A tyrosine on one strand of the target, a DUF1795 domain-containing protein from Pseudomonas, lay beneath the CDR2 loop of the starting nanobody, with CDR1 and CDR3 meeting strands and loops nearby. All structures and binding effects described here were computed, and none was measured in a laboratory.

Target sequence: MPAEISQKDGLTLTILPCPSGRPGCILVRLTGTALQAEIASEKNSAGDVPQPLEEFFMLAAQLEEGVTQDWLSEGQDLAFSASKDPFFPEGVFLRIYLGSTSDDDCDWQINGSLLLTPPQIALFAEKLKQI

Starting nanobody: EVQLLESGGGEVQPGGSLRLSCAASGFTLSIYSMSWYRQAPGKQREWVSTIHPLGLTLYAESVKGRFTISRDNAKNTLYLQMSSLRAEDTAVYYCAKRKSSSISRYNEANYYWGQGTLVTVKP

Numbering is sequential along each chain, and residues are the nanobody's unless marked as the target's.

The first design put phenylalanine in place of Tyr32 in CDR1, tyrosine in place of Leu56 in CDR2 and histidine in place of Arg98 in CDR3. Tyr32 had hydrogen-bonded to the backbone of target Cys106, while Leu56 and Arg98 rested against target Asp70 and Gly75, respectively. The design ranked far lower and had no reliable pose. A lost hydroxyl, added bulk or lost charge could each have contributed.

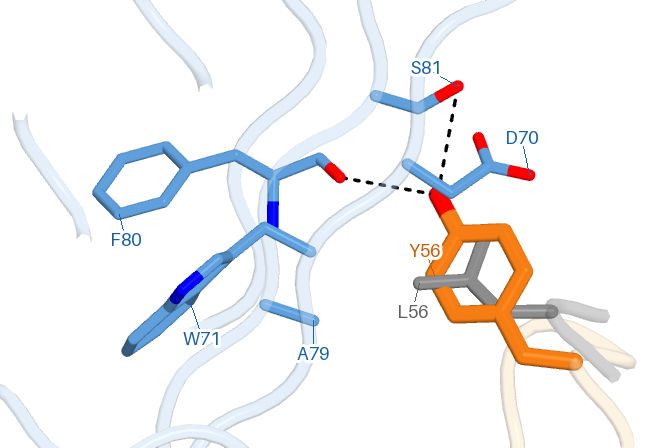
Tyrosine in place of Leu56 near target Asp70 and Trp71, with the old side chain gray, the new one orange and target residues blue. Dashes in these pictures mark polar contacts in a single prediction; the text follows the consensus of the predictions, so the two can differ.

Within CDR3 came serine in place of Arg98, arginine in place of Lys99 and tyrosine in place of Ser104. Arg98 had touched target Gly75, Lys99 had paired backbones with target Asp103, and Ser104 had grazed target Glu42 and Glu74. A weaker binder was expected. Its placement was uncertain, leaving the cause unresolved.

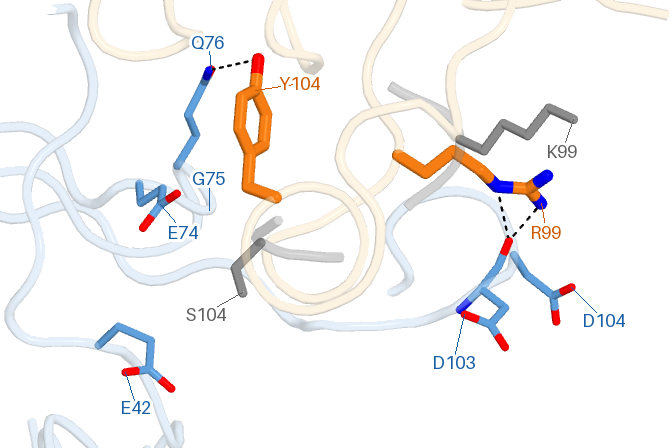
Arginine in place of Lys99 and tyrosine in place of Ser104, with target Glu42, Glu74 and Asp103.

Proline in place of Ser101 changed a CDR3 residue that had hydrogen-bonded to the backbone and side chain of target Thr101. This design ranked lower, without a dependable pose. Proline lacks both a hydroxyl and a backbone NH, and this version of the loop may have been unable to compensate.

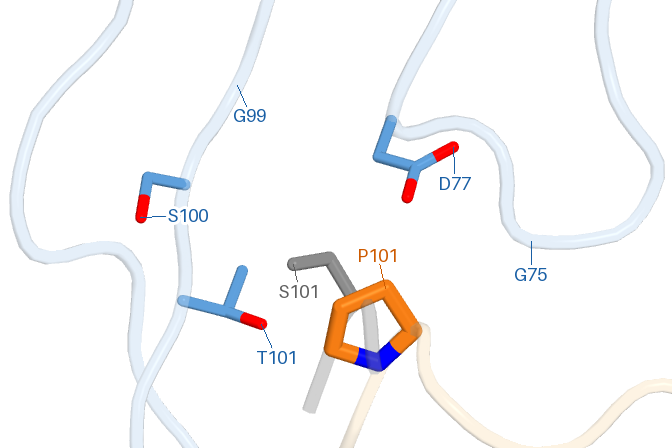
Proline in place of Ser101, with target Asp77 and Thr101.

Another design combined threonine in place of Ile31, alanine in place of Ser33 and asparagine in place of Ser101. In CDR1, the Ile31 backbone had hydrogen-bonded to target Gln109 and Ser33 to target Gln76, while Ser101 held target Thr101. The combination ranked much lower than the start. No trustworthy pose emerged, though removing the serine hydroxyls plausibly cost hydrogen bonds.

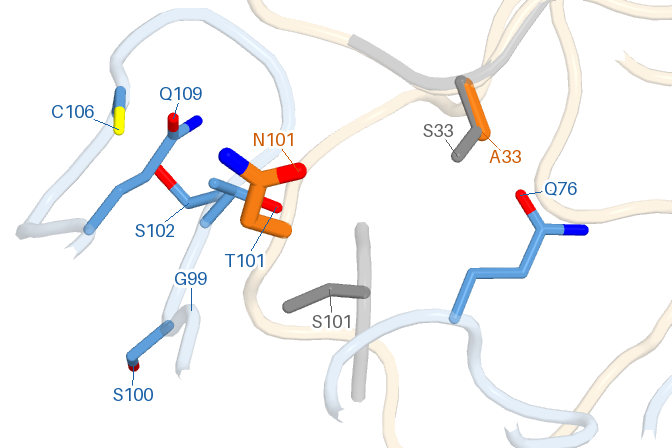
Asparagine in place of Ser101 and alanine in place of Ser33, laid onto the earlier pose beside target Gln76 and Thr101.

Aspartate in place of Tyr32 exchanged the ring that reached the backbone of target Cys106 for a short acid. It was expected to be a weaker binder and could not be placed with confidence. A negative charge may have been unwelcome near target Asp104 and Asp105.

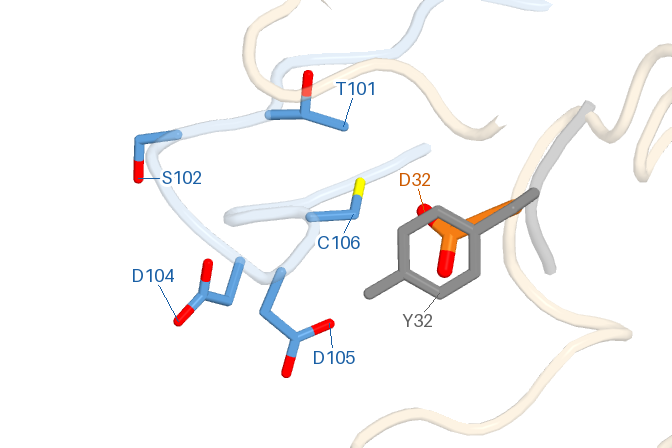
Aspartate in place of Tyr32, with target Asp104, Asp105 and Cys106.

Isoleucine in place of Leu56 moved the branch point of the CDR2 side chain lying against target Asp70. This ranked higher and became the working design. Ile56 still touched the same residue, so the contacts did not explain the gain. Branching closer to the backbone may have steadied the local shape.

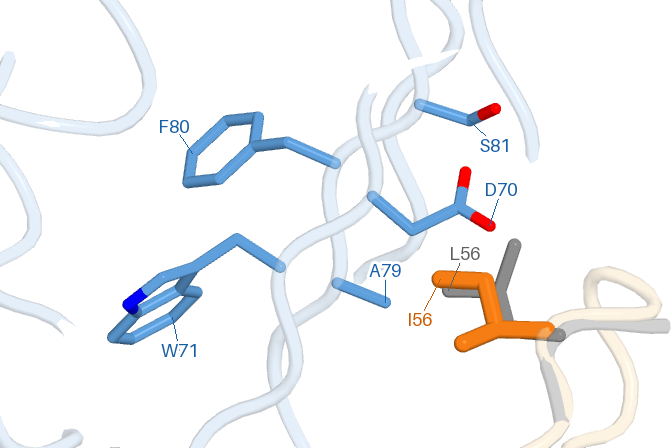
Isoleucine in place of Leu56, with target Asp70 and Ala79.

Onto that design went proline in place of His52, phenylalanine in place of Leu58 and aspartate in place of Ser102. In CDR2, His52 had nestled among target Leu72, Gln76 and Tyr97, bonding to the glutamine's backbone, and Leu58 had covered target Ala46 and Leu72. Ser102 in CDR3 had only brushed target Thr101. The result ranked far lower and lacked a reliable pose. Losing the histidine, crowding position 58 or adding an acid to an acidic site were all possible causes.

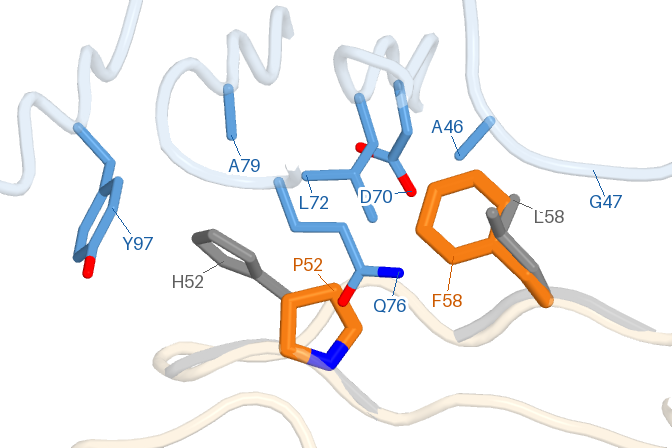
Phenylalanine in place of Leu58 and proline in place of His52, laid onto the earlier pose beside target Ala46, Leu72 and Tyr97.

Glycine in place of Ser102 removed the side chain from the residue that skimmed target Thr101. A stronger binder was expected, and the edit joined Ile56 in the working design. Gly102 formed a backbone-to-backbone hydrogen bond with target Gly75, and Ser104 settled against target Glu74. Glycine allows backbone angles that other residues resist, which probably let CDR3 approach this target loop.

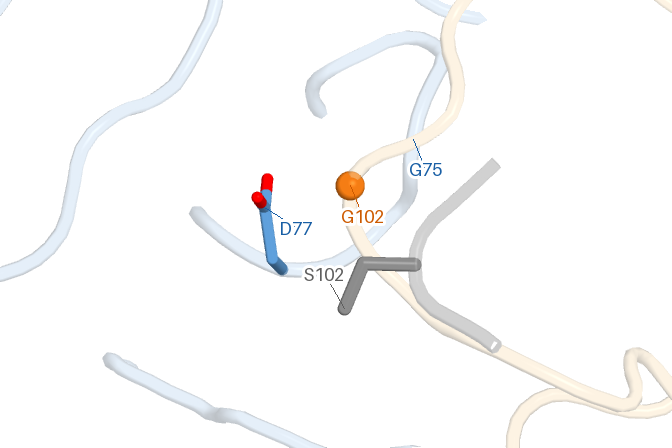
Glycine in place of Ser102 near target Gly75 and Asp77, with the old binder laid onto the new pose.

Glutamate in place of Ile31 added charge where the CDR1 backbone bonded to target Gln109. It ranked lower than the working design. That bond survived and Arg105 gained a salt bridge to target Glu74, but Ser33 lost its packing against target Gln76, and Ser104 let go of target Glu42 and Glu74. The edit seemed to shift contacts well beyond its own position.

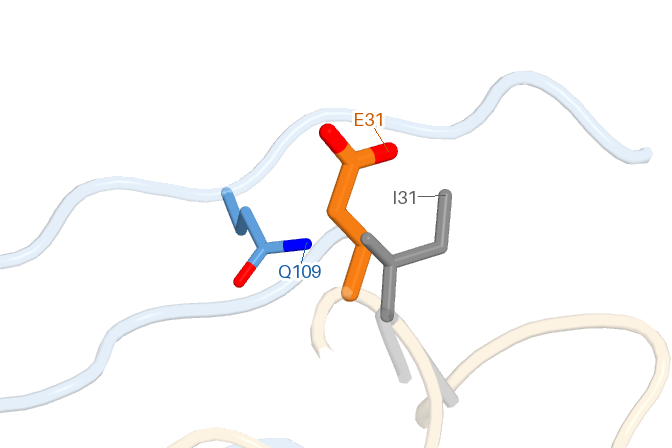
Glutamate in place of Ile31, with target Gln109.

Next came valine in place of Pro53, arginine in place of Ser101 and serine in place of Tyr106. Pro53 in CDR2 had leaned on target Tyr97, Ser101 had engaged target Asp77 and Thr101, and Tyr106 in CDR3 had made no lasting contact. This design was expected to be a weaker binder. Val53 still met target Tyr97, and Arg101 lay across target Asp77, Tyr97 and Gly99 without the serine's hydrogen bonds. Tyr32 and Ser33 also lost contacts, and gains at Ser100 and Arg105 apparently fell short. No single edit could be blamed.

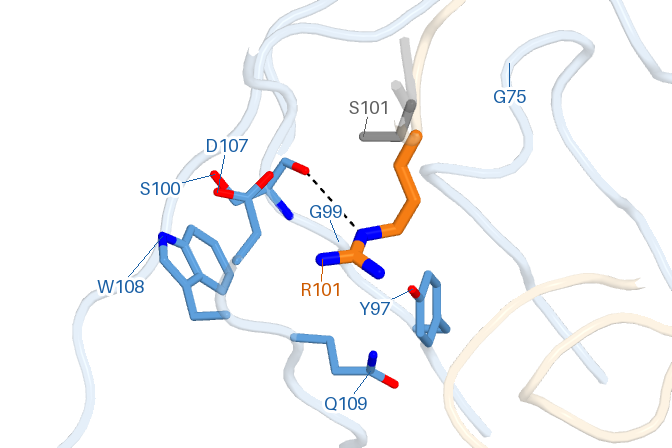
Arginine in place of Ser101, with target Tyr97 and Gly99.

Glycine in place of Ser100 trimmed a CDR3 residue in faint contact with target Thr101, Ser102 and Asp103. The design ranked lower. Gly100 stayed just as loosely engaged, while Tyr32 lost its hold on target Thr101 and Asp107, and Ser104 its bond to target Glu42. Flexibility without a new contact may simply have loosened the loop.

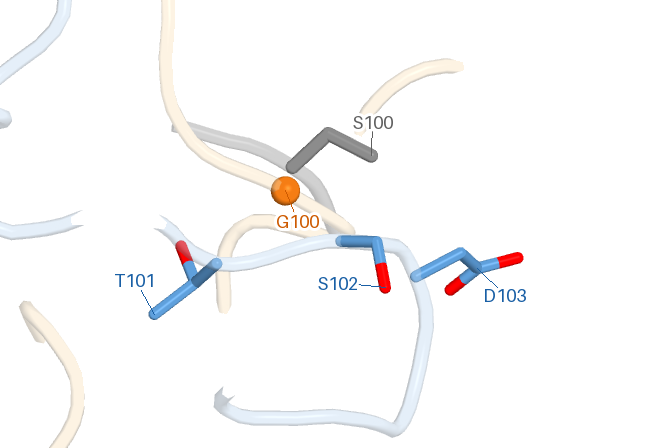
Glycine in place of Ser100, with target Thr101, Ser102 and Asp103.

Leucine in place of Ile103 reshaped a CDR3 side chain that hardly reached target Gly75. The prediction was for a weaker binder. Leu103 remained peripheral and Arg105 gained contacts with target Gly47 and Glu74, but Ser101 lost its bonds to the backbone of target Thr101, from which Tyr32 also withdrew. The trade appeared unfavorable, despite including a new salt bridge.

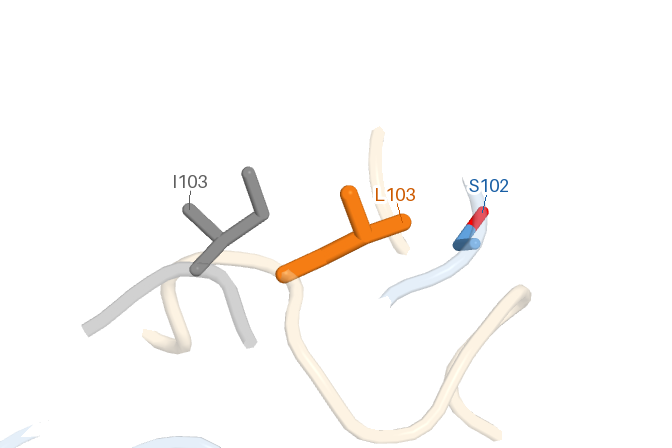
Leucine in place of Ile103, with target Ser102.

Phenylalanine in place of Ser104 set a ring where serine had hydrogen-bonded to target Glu42 and touched target Glu74. It ranked lower. Phe104 kept only the latter contact, suggesting that a small hydroxyl suited these acids better than a large hydrophobic group.

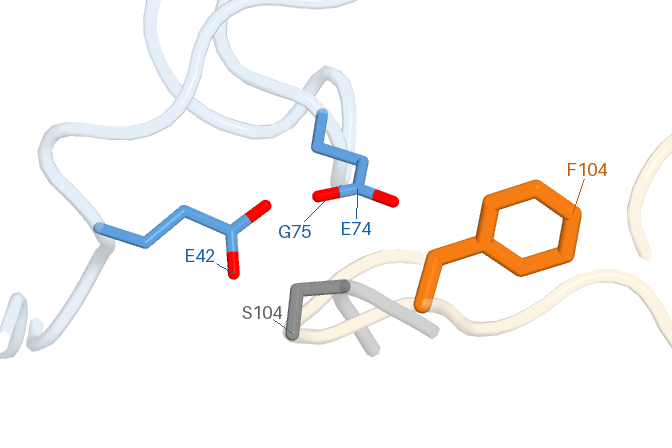
Phenylalanine in place of Ser104, with target Glu42 and Glu74.

Serine in place of Tyr32 shortened the side chain that now rested on target Thr101 and bonded to target Asp107. The ranking was about the same, and the working design kept its tyrosine. Ser32 made no steady contact, Ser101 lost its bonds to the backbone of target Thr101, and framework Glu61 left target Val49. The contacts did not explain why this cost so little, but the result hinted that aspartate's earlier penalty involved more than the missing ring.

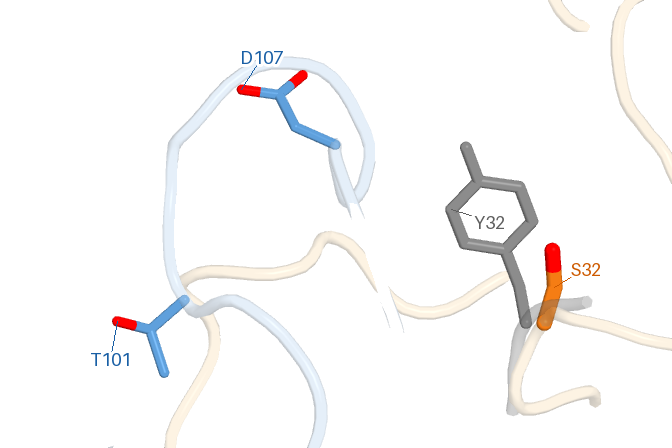
Serine in place of Tyr32, with target Thr101 and Asp107.

A further CDR3 design carried glycine in place of Ser100, proline in place of Ser101 and serine in place of Arg105. Ser100 had grazed the target, Ser101 had held target Asp77 and Thr101, and Arg105 had lacked a steady partner. It ranked higher and became the working design. Gly100 paired backbones with target Asp104, while Pro101 fitted against target Asp77, Gly99, Ser100 and Cys106 and kept a backbone bond to target Thr101. Ser105 hydrogen-bonded to the backbone and side chain of target Glu74. Tyr32 shifted to target Asp105 and Cys106, and Arg98 bonded to the backbone of target Gly75. Since the glycine and proline had each ranked lower alone, the loop probably found a shape that depended on several residues together, perhaps including Gly102. Ser105 was never tested by itself.

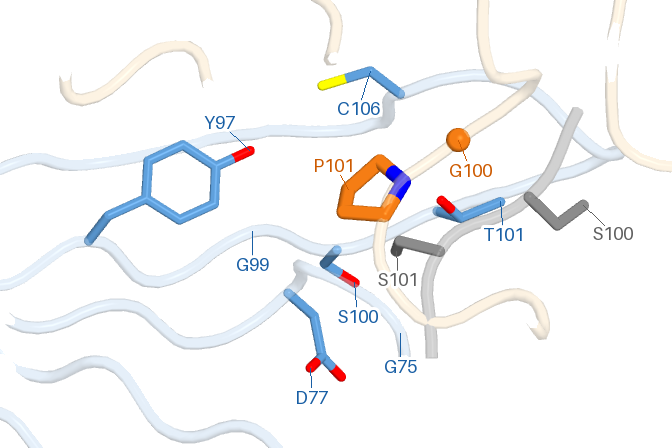
Proline in place of Ser101 and glycine in place of Ser100, with target Asp77, Gly99, Thr101 and Cys106.

That design, carrying Ile56, Gly100, Pro101, Gly102 and Ser105, was the best overall. It ranked far higher than the start, and its interface was predicted with confidence.

Final nanobody: EVQLLESGGGEVQPGGSLRLSCAASGFTLSIYSMSWYRQAPGKQREWVSTIHPLGITLYAESVKGRFTISRDNAKNTLYLQMSSLRAEDTAVYYCAKRKGPGISSYNEANYYWGQGTLVTVKP

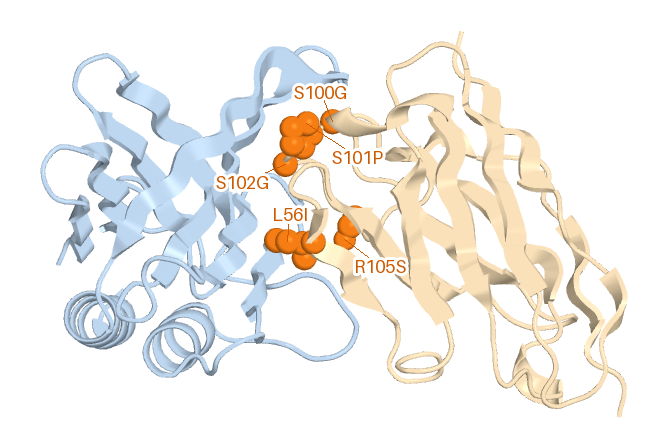
The final complex, with the target pale blue, the nanobody pale orange and side chains that differ from the start as orange spheres.

For this target, the predictions favored a closely packed CDR2: His52, Pro53 and Leu54 around target Tyr97, Leu58 on target Leu72, and isoleucine at position 56 against target Asp70. Framework Trp47 and Glu61 met the target loop around Asp48, while the Ile31 backbone and Ser33 supplied hydrogen bonds. Several of these positions were never edited alone, so their roles rested on the modelled contacts. Position 32 accepted tyrosine or serine but disfavored aspartate.

In CDR3, the predictions favored glycine, proline and glycine together at positions 100 to 102, bringing the backbone close to the target, with small hydroxyl side chains at 104 and 105 facing target Glu74. They argued against acids at 31 and 32, an aromatic ring at 104, leucine at 103, and giving up the hydrogen bonds of Ser101 without a loop that could replace them.